The starting design was a 126-residue nanobody (VHH) that sat with its CDR3 loop across two helical stretches of the target, Golgi SNAP receptor complex member 1 from Pentapetalae. All structures and binding outcomes described here were computed rather than measured.

Target sequence, possibly one domain of the protein: MEVSSSWDALRKQARKLEAQLDEQMNSYRKVVSTKVSTKSDTTETDLESGIDQLLKQLQQLNSQMQAWVSSGGSEMVSHTLTRHQEILQDLTQVLWVLNQ

Starting nanobody: QVQLQESGGGLVQAGGSLRLSCAASGNTISTYAVGWYRQAPGKERELVASINSGGRTNYADSVKGRFTISRDNAKNTVYLQMNSLKPEDTAVYYCAAVKSPLGLPFPDYEDDYNYWGQGTQVTVSS

Computed backbone of the complex, before any changes:
Amino acid sequence: MEVSSSWDALRKQARKLEAQLDEQMNSYRKVVSTKVSTKSDTTETDLESGIDQLLKQLQQLNSQMQAWVSSGGSEMVSHTLTRHQEILQDLTQVLWVLNQ
Amino acid sequence: QVQLQESGGGLVQAGGSLRLSCAASGNTISTYAVGWYRQAPGKERELVASINSGGRTNYADSVKGRFTISRDNAKNTVYLQMNSLKPEDTAVYYCAAVKSPLGLPFPDYEDDYNYWGQGTQVTVSS
């Protein structure tokens, strides 16, 4: 049985990605909301691509945290995972809305 | 960069009330999540309440129903209204902040906060 601080490492990595996504999604929203017609902006495309990559990484971390919880996590750890899953869902929904 | 300054602490009798203020300077607090933490002598620092930039709140079980966190972005200040105070609430109270412009919910972990005030003492006598 592996007893370690790996849960804490996963949690901290997820928070770092969530903070990056919060900032990049805000930048993307500003670019999309101020977009002038006819311009295909490489900045917009780069931001969207970076956000997609970070969301994939965050989903992988959430899956790893879920596996950790399933292998014997406590009630407190399970509650923490639920909050991270909610944030991932919210971030995914914000991107969906901005792309409409 | 944001600087935080707490105020409103003091000595109060059990059952009384205090309102703590966390005044921000150097940047608007409107794009920040803010948390109140407290540390009693000989104990670990613990979350009391938090509020994200969108106004969503979270409370420690020990203070639910007695404490209310709020934000006033026009005054660049976050408040902690503390009612029905108990001697167990005696501690140094700190406000802390982290930039979160979208207002998404955050897990409230101490090490996620980048900016901290110096603290204000609250003493509840029996």
């Amino acid at each position: 049985m592996e007893v370690s601080s790996s849960w804490d490492a996963l949690r901290k990595q997820a928070r770092k990605l969530e903070a990056q996504l919060d900032e990049q999604m805000n930048s993307y929203r500003k670019v999309v909301s101020t977009k002038v017609s006819t311009k295909s902006d490489t900045t917009e495309t780069d931001l969207e691509s970076g956000i997609d990559q970070l969301l994939k990484q965050l989903q992988q971390l959430n899956s790893q945290m879920q596996a950790w919880v399933s292998s014997g996590g406590s009630e407190m750890v399970s509650h923490t995972l639920t909050r991270h899953q909610e944030i991932l869902q919210d971030l995914t929904q914000v991107l969906w809305v901005l792309n409409q | 960069q944001v600087q935080l300054q707490e105020s409103g602490g003091g000595l109060v009798q059990a059952g009384g009330s205090l309102r703590l203020s966390c005044a921000a300077s150097g940047n608007t607090i409107s794009t920040y999540a803010v948390g109140w933490y407290r540390q009693a002598p000989g104990k670990e620092r613990e979350l009391v309440a938090s509020i994200n930039s969108g106004g969503r709140t979270n409370y420690a079980d020990s203070v639910k129903g007695r404490f209310t966190i709020s934000r006033d972005n026009a005054k660049n200040t976050v408040y902690l209204q503390m009612n029905s105070l108990k001697p167990e609430d005696t501690a140094v109270y700190y406000c802390a902040a982290v930039k979160s412009p979208l207002g998404l919910p955050f897990p409230d972990y101490e090490d996620d906060y980048n900016y901290w005030g110096q603290g204000t003492q609250v003493t509840v006598s029996s």

Numbering runs sequentially along each chain and follows no antibody scheme. Every binder residue discussed lies in CDR3, at positions 99 to 112, and all lower numbers belong to the target.

Early in the loop, S100 and the backbone of L102 hydrogen-bonded to target D22. P101 rested against N26, L102 against D22, M25 and N26, and L104 against D90 and L91. Further along, Y109 lay on target R11 and T80 and hydrogen-bonded to the latter. Salt bridges joined D108 to R83, D111 to R11 and K12, and D112 to R15. Each mutant was made from, and compared with, the best design up to that point, called the parent sequence.

The P101G and D108S mutant was predicted to bind more weakly than the starting design. It could not be placed reliably on the target. Glycine removed the proline ring that had touched target N26, and serine removed the charge that had paired with R83. A floppier loop or the missing salt bridge could each have been responsible.

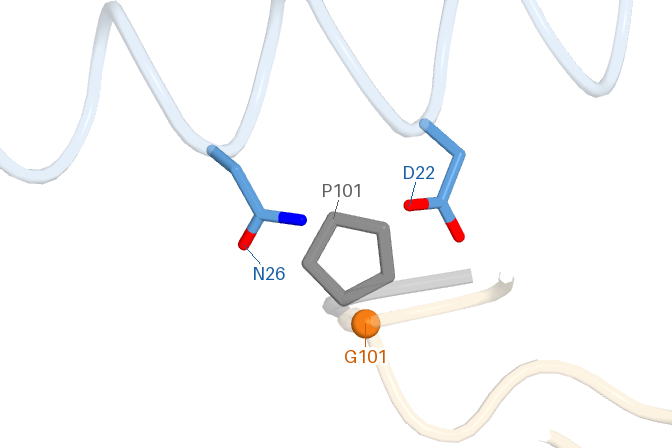
P101G near target D22 and N26, with the old side chain in gray, the new one in orange and target residues in blue. Each close-up shows one of several predicted models, with close polar atoms joined by dashes; the discussion ignores those that don't recur across predictions.

G103F also gave a mutant predicted to bind more weakly. The glycine had only grazed target D22, yet with phenylalanine there the binding mode became uncertain. The loop may have needed glycine's backbone freedom, or lacked room for a ring.

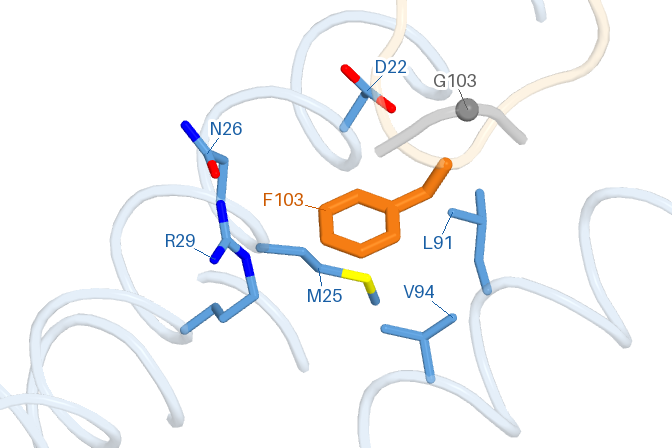
G103F with target D22, M25, N26, R29, L91 and V94.

With L102R and Y109K, the nanobody was predicted to bind far more weakly. No dependable complex emerged. Both substitutions put positive charge where an uncharged side chain had fitted against the target, leucine at M25 and its neighbours and tyrosine at R11 and T80. Repulsion between the lysine and R11 was one plausible contributor.

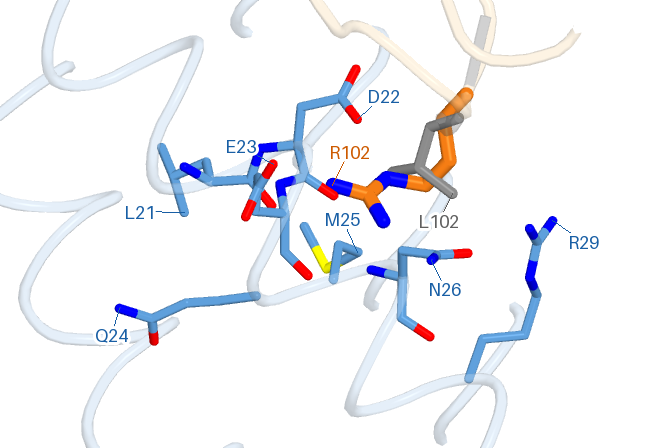
L102R, laid onto the earlier design's pose, with target L21 through N26 and R29.

A mutant carrying P101K and D112E was predicted to bind more weakly, and its position on the target was unresolved. Lysine replaced the compact ring beside target N26. Glutamate kept the charge that had paired with R15 but held it farther from the backbone, so either change might have disturbed the fit.

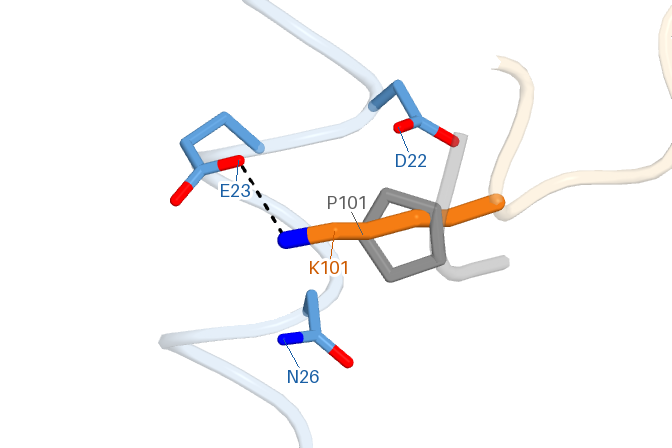
P101K beside target D22, E23 and N26.

L102T together with F106Y weakened predicted binding. Threonine was shorter and more polar than the leucine that had covered target D22, M25 and N26, while tyrosine added a hydroxyl to a ring that had only skimmed R15, R83 and I87. Lost nonpolar contact at 102 was a reasonable suspect, but there was no trustworthy structure to check.

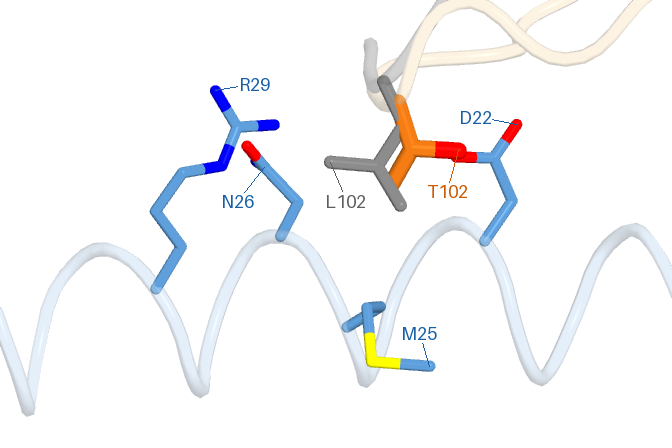
L102T with target D22, M25, N26 and R29.

The combination of S100F and D108G was likewise predicted to bind more weakly. It gave up the serine hydroxyl that had bonded to target D22 and the carboxylate that had met R83, and it found no well-defined placement. As before, the removal of D108 came with another substitution, so its own cost was unknown.

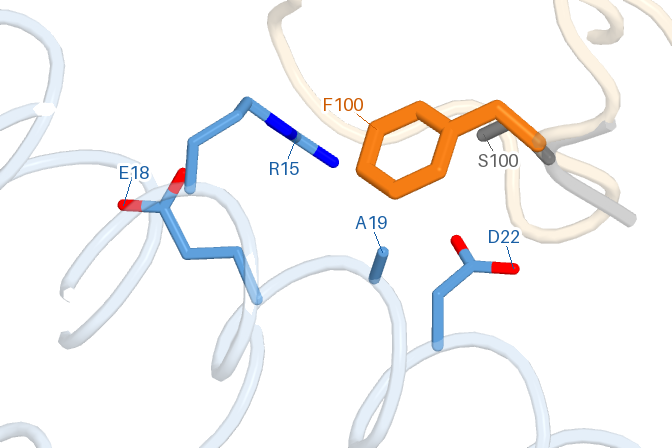
S100F with target R15, E18, A19 and D22.

The K99R mutant was predicted to bind more tightly. Lysine had hardly reached target E23, whereas arginine lay against it and formed a salt bridge, probably helped by the reach of its broad guanidinium group. Elsewhere in the loop, L104 gained contact with target D22 and P105 with I87. This mutant became the parent sequence.

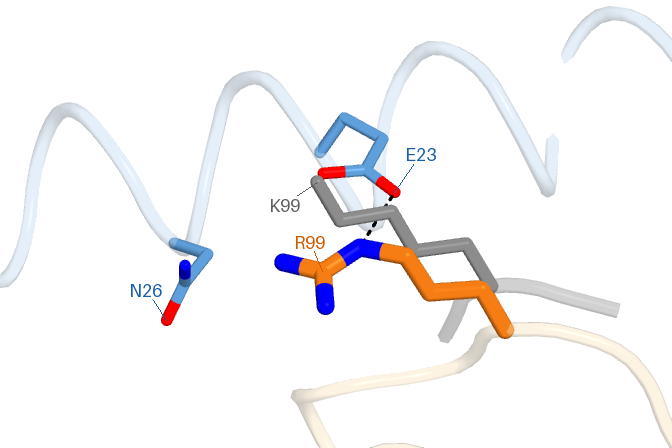
K99R near target E23 and N26.

F106L left predicted binding about the same. In the new parent sequence, F106 hydrogen-bonded to target R83 through its backbone, and leucine did likewise. The aromatic ring therefore seemed dispensable, but with no clear gain the substitution was not kept.

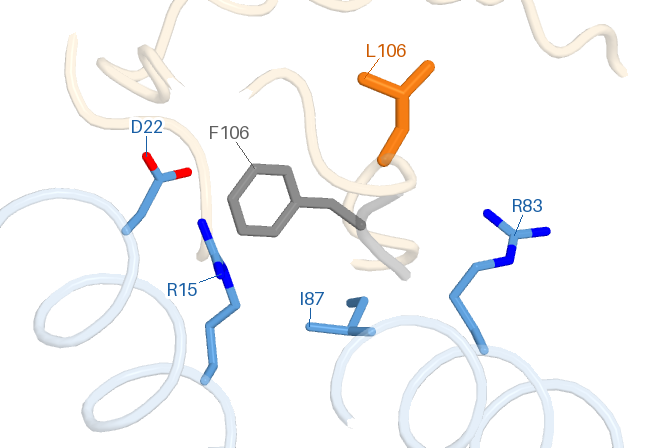
F106L among target R15, D22, R83 and I87.

Pairing P101S with Y109V produced a mutant predicted to bind more weakly. Where proline had rested on target D22, E23 and N26, serine made hydrogen bonds to D22 and N26. Valine still touched R11 but lost the tyrosine's contact and hydrogen bond with T80. Nearby, S100 lost its bond to D22, R99 stopped leaning on E23, L104 shifted from D22 to D90, and P107 met I87. The new contacts apparently did not repay the losses.

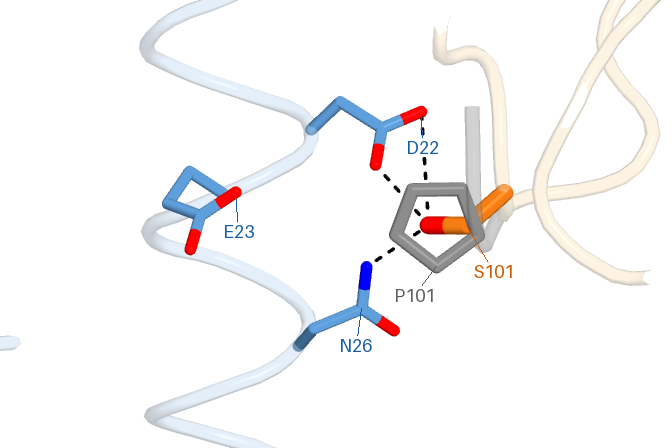
P101S with target D22, E23 and N26.

Y109G on its own was predicted to bind much more weakly. Stripping the side chain removed both the ring that had lain on target R11 and T80 and the hydroxyl available to bond with T80, and the nanobody no longer docked convincingly. This suggested that Y109 was an anchor, and that its loss had contributed in the earlier lysine and valine mutants.

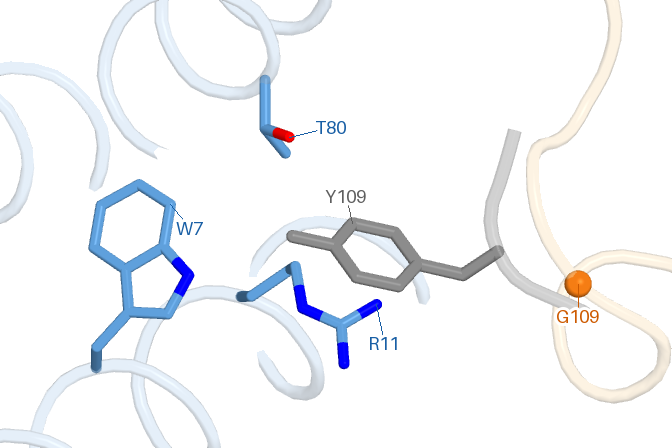
Y109G with target W7, R11 and T80.

Predicted binding was also far weaker after L104P. The leucine had spanned target D22 and L91, linking the two helical stretches, and the mutant had no reliable binding mode. Proline may have been too short to reach L91, or may have forced an unsuitable bend in the loop.

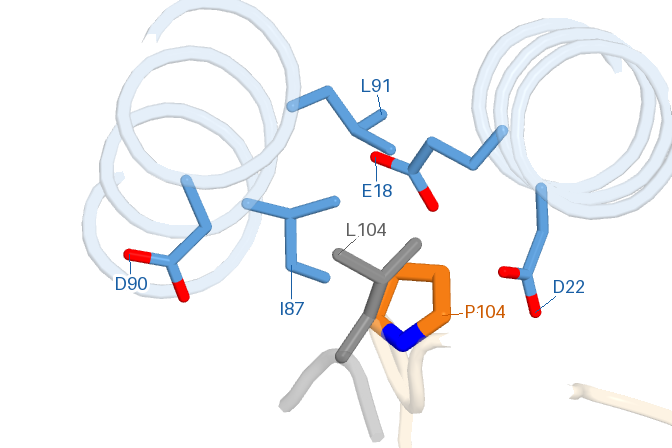
L104P with target E18, D22, I87, D90 and L91.

The mutant with P101K and Y109R was predicted to bind much more weakly than the parent sequence. It could not be positioned with any certainty. Lysine displaced the proline from target D22, E23 and N26, and arginine put a positive charge where tyrosine had met R11 and T80. Given the glycine result, losing the tyrosine might have been explanation enough.

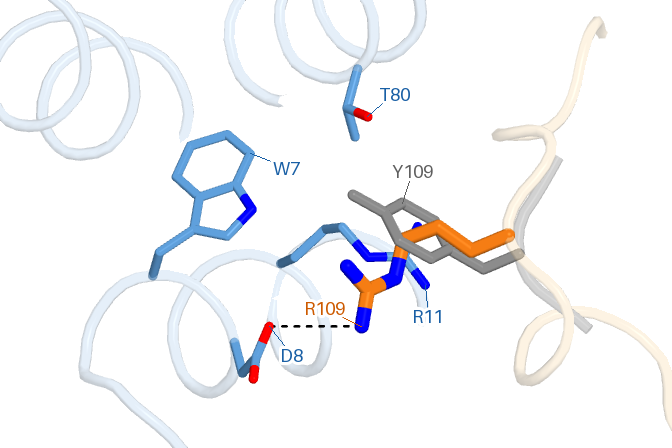
Y109R with target W7, D8, R11 and T80.

Introducing S100W and L102V led to weaker predicted binding. The nanobody adopted a different pose, in which tryptophan lay against target R83 and I87, in place of the serine's hydrogen bond to D22. Valine kept no consistent contact, where leucine had engaged D22, M25 and N26. The bulk at 100, the shortening at 102 or both may have disfavored the original arrangement.

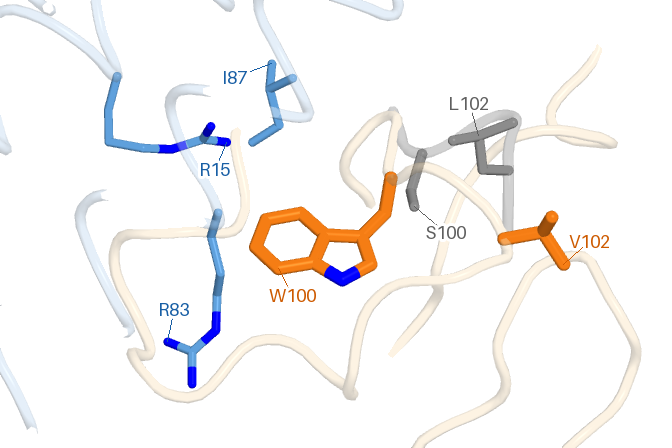
S100W and L102V with target R15, R83 and I87, the old binder laid onto the new pose.

For L102I with P105F, the prediction was essentially unchanged binding. Isoleucine reproduced the leucine's contacts, including the backbone bond to target D22, which suggested that a nonpolar side chain of this size suited the position. Phenylalanine kept the proline's contact with I87 and added R15 and D22. G103 gained a backbone bond to D22, L104 moved from D22 to D90, and P107 left R15. These exchanges appeared to balance, and the parent sequence stayed.

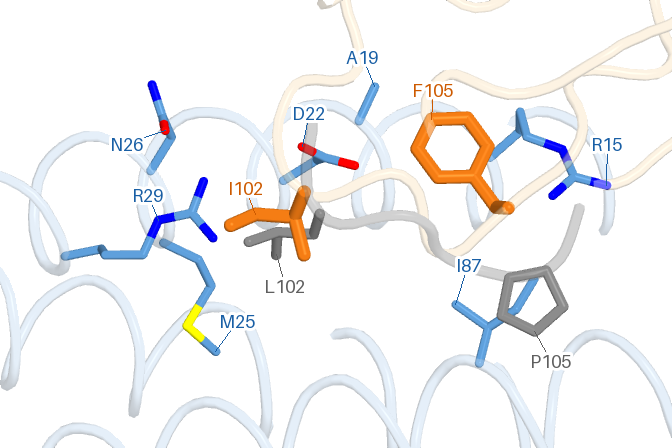
L102I and P105F with target R15, A19, D22, M25, N26, R29 and I87.

The L104I and P105I mutant was predicted to bind more tightly. I104 kept hold of target L91 and exchanged D22 for I87, giving it wholly hydrophobic partners. I105 lay along R15, E18 and A19 instead of touching I87 as proline had. A better fit to both helices may have outweighed the loss of the P101 contact with D22, the P107 contact with R15 and the F106 backbone bond to R83. The substitutions were not tested apart, and both joined R99 in the parent sequence.

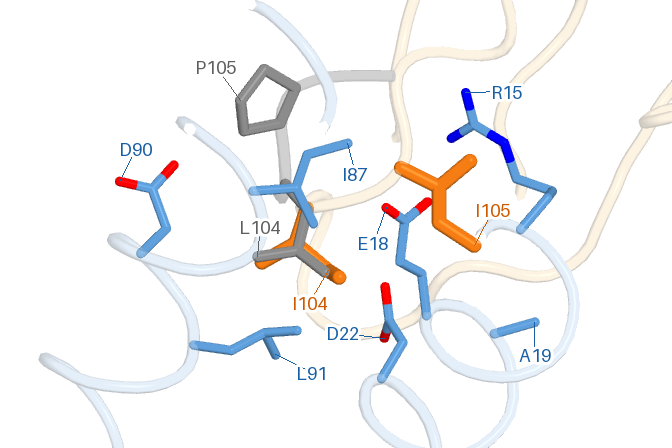
L104I and P105I with target R15, E18, A19, D22, I87, D90 and L91.

With R99S and S100V, the design was predicted to bind more weakly. The salt bridge from R99 to target E23 and the hydrogen bond from S100 to D22 both disappeared, and the replacements only brushed those residues. Serine was presumably too short, and valine had no side-chain donor to offer a carboxylate.

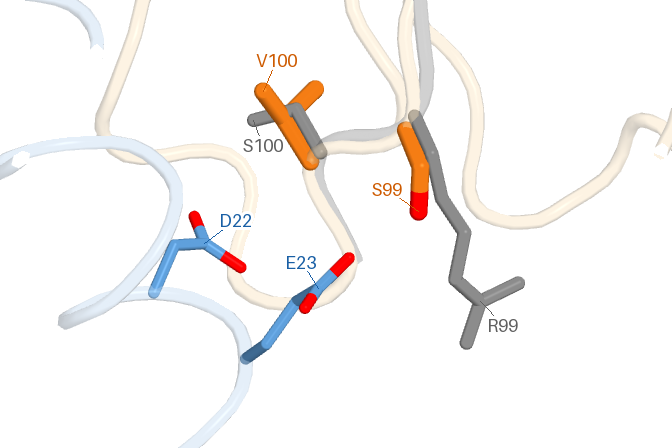
R99S and S100V beside target D22 and E23.

L102K combined with I104E made predicted binding far weaker. No credible complex was obtained. Lysine replaced the leucine on target D22, M25 and N26, and glutamate replaced the isoleucine on I87 and L91. Burying charge against nonpolar surface was probably costly, and target D90 may also have repelled the glutamate.

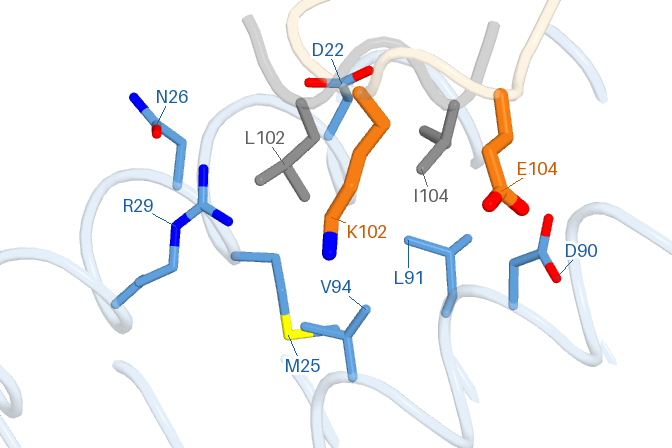
L102K and I104E, laid onto the earlier design's pose, with target D22, M25, N26, R29, D90, L91 and V94.

A mutant bearing P101Y and P107T was predicted to bind more tightly. Tyrosine kept the proline's contacts with target E23 and N26, extended them to D22, and bonded to D22 through its backbone, which unlike proline's has an amide hydrogen to donate. Position 107 stayed peripheral, grazing R83 instead of R15. I105 gained contact with D22 and D112 a salt bridge to R11, while R99 let go of E23 and S100 lost its bond to D22. The contacts pointed to tyrosine as the larger contributor, though no mutant isolated it. Both substitutions entered the parent sequence.

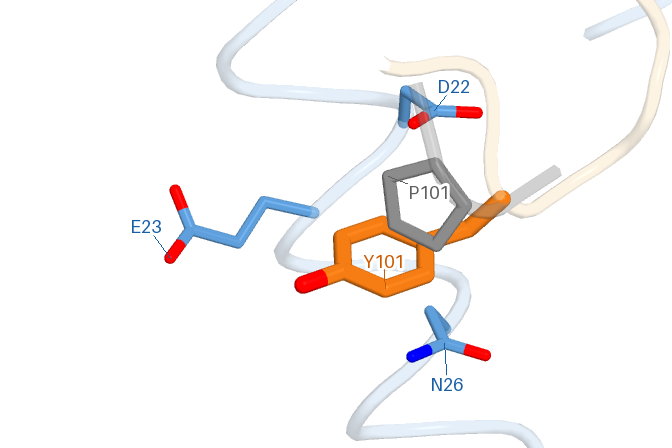
P101Y with target D22, E23 and N26.

The Y101F and D112F mutant was predicted to bind far more weakly. F101 retained all of the tyrosine's contacts with target D22, E23 and N26. F112 lay against K12 and R15 but could not replace the aspartate's salt bridges to R11 and R15. The lost charge was thus the likelier cause, although a role for the tyrosine hydroxyl was not excluded.

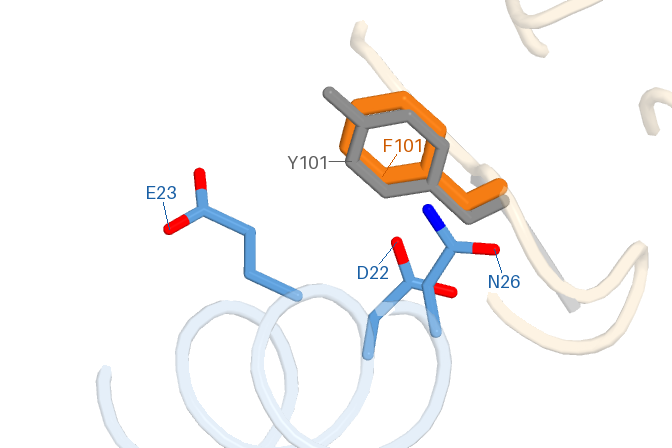
Y101F with target D22, E23 and N26.

The best design overall carried K99R, P101Y, L104I, P105I and P107T. It was predicted to bind far more tightly than the starting nanobody, with a confidently modelled interface.

Final sequence: QVQLQESGGGLVQAGGSLRLSCAASGNTISTYAVGWYRQAPGKERELVASINSGGRTNYADSVKGRFTISRDNAKNTVYLQMNSLKPEDTAVYYCAAVRSYLGIIFTDYEDDYNYWGQGTQVTVSS

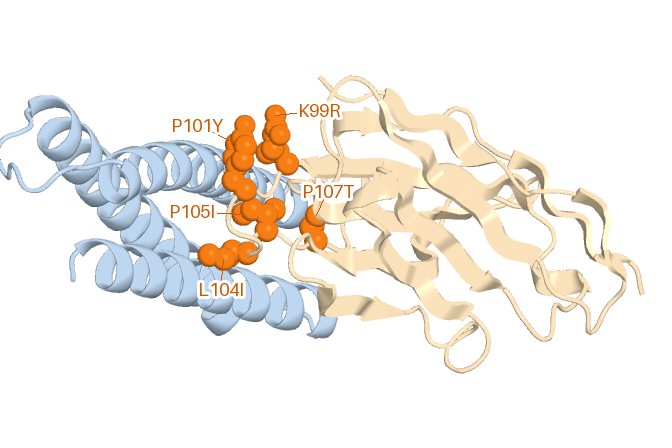
The whole final complex, with the target in pale blue, the binder in pale orange and side chains that differ from the start as orange spheres.

For this target, the predictions favored a CDR3 with a largely nonpolar first part and an acidic end. Y101 covered target D22, E23 and N26, and L102 covered D22 and M25, both bonding to D22 through the backbone. Leucine or isoleucine suited 102, next to a glycine at 103. Isoleucines at 104 and 105, favored as a pair, met I87, D90 and L91 on one helix and E18 and D22 on the other. Arginine at 99 helped when introduced, although its salt bridge did not persist, and 106 tolerated leucine.

At the other end, the predictions favored tyrosine at 109 against target R11 and T80, with aspartates around it: D108 for R83, D111 for R11, and D112 for R11 and R15. They argued against replacing Y109 or putting phenylalanine at 103 or proline at 104. On the less direct evidence of paired substitutions, they also disfavored charge at 102 or 104, shorter side chains at 102, lysine at 101, hydrophobic replacements for S100, and giving up the aspartates at 108 and 112.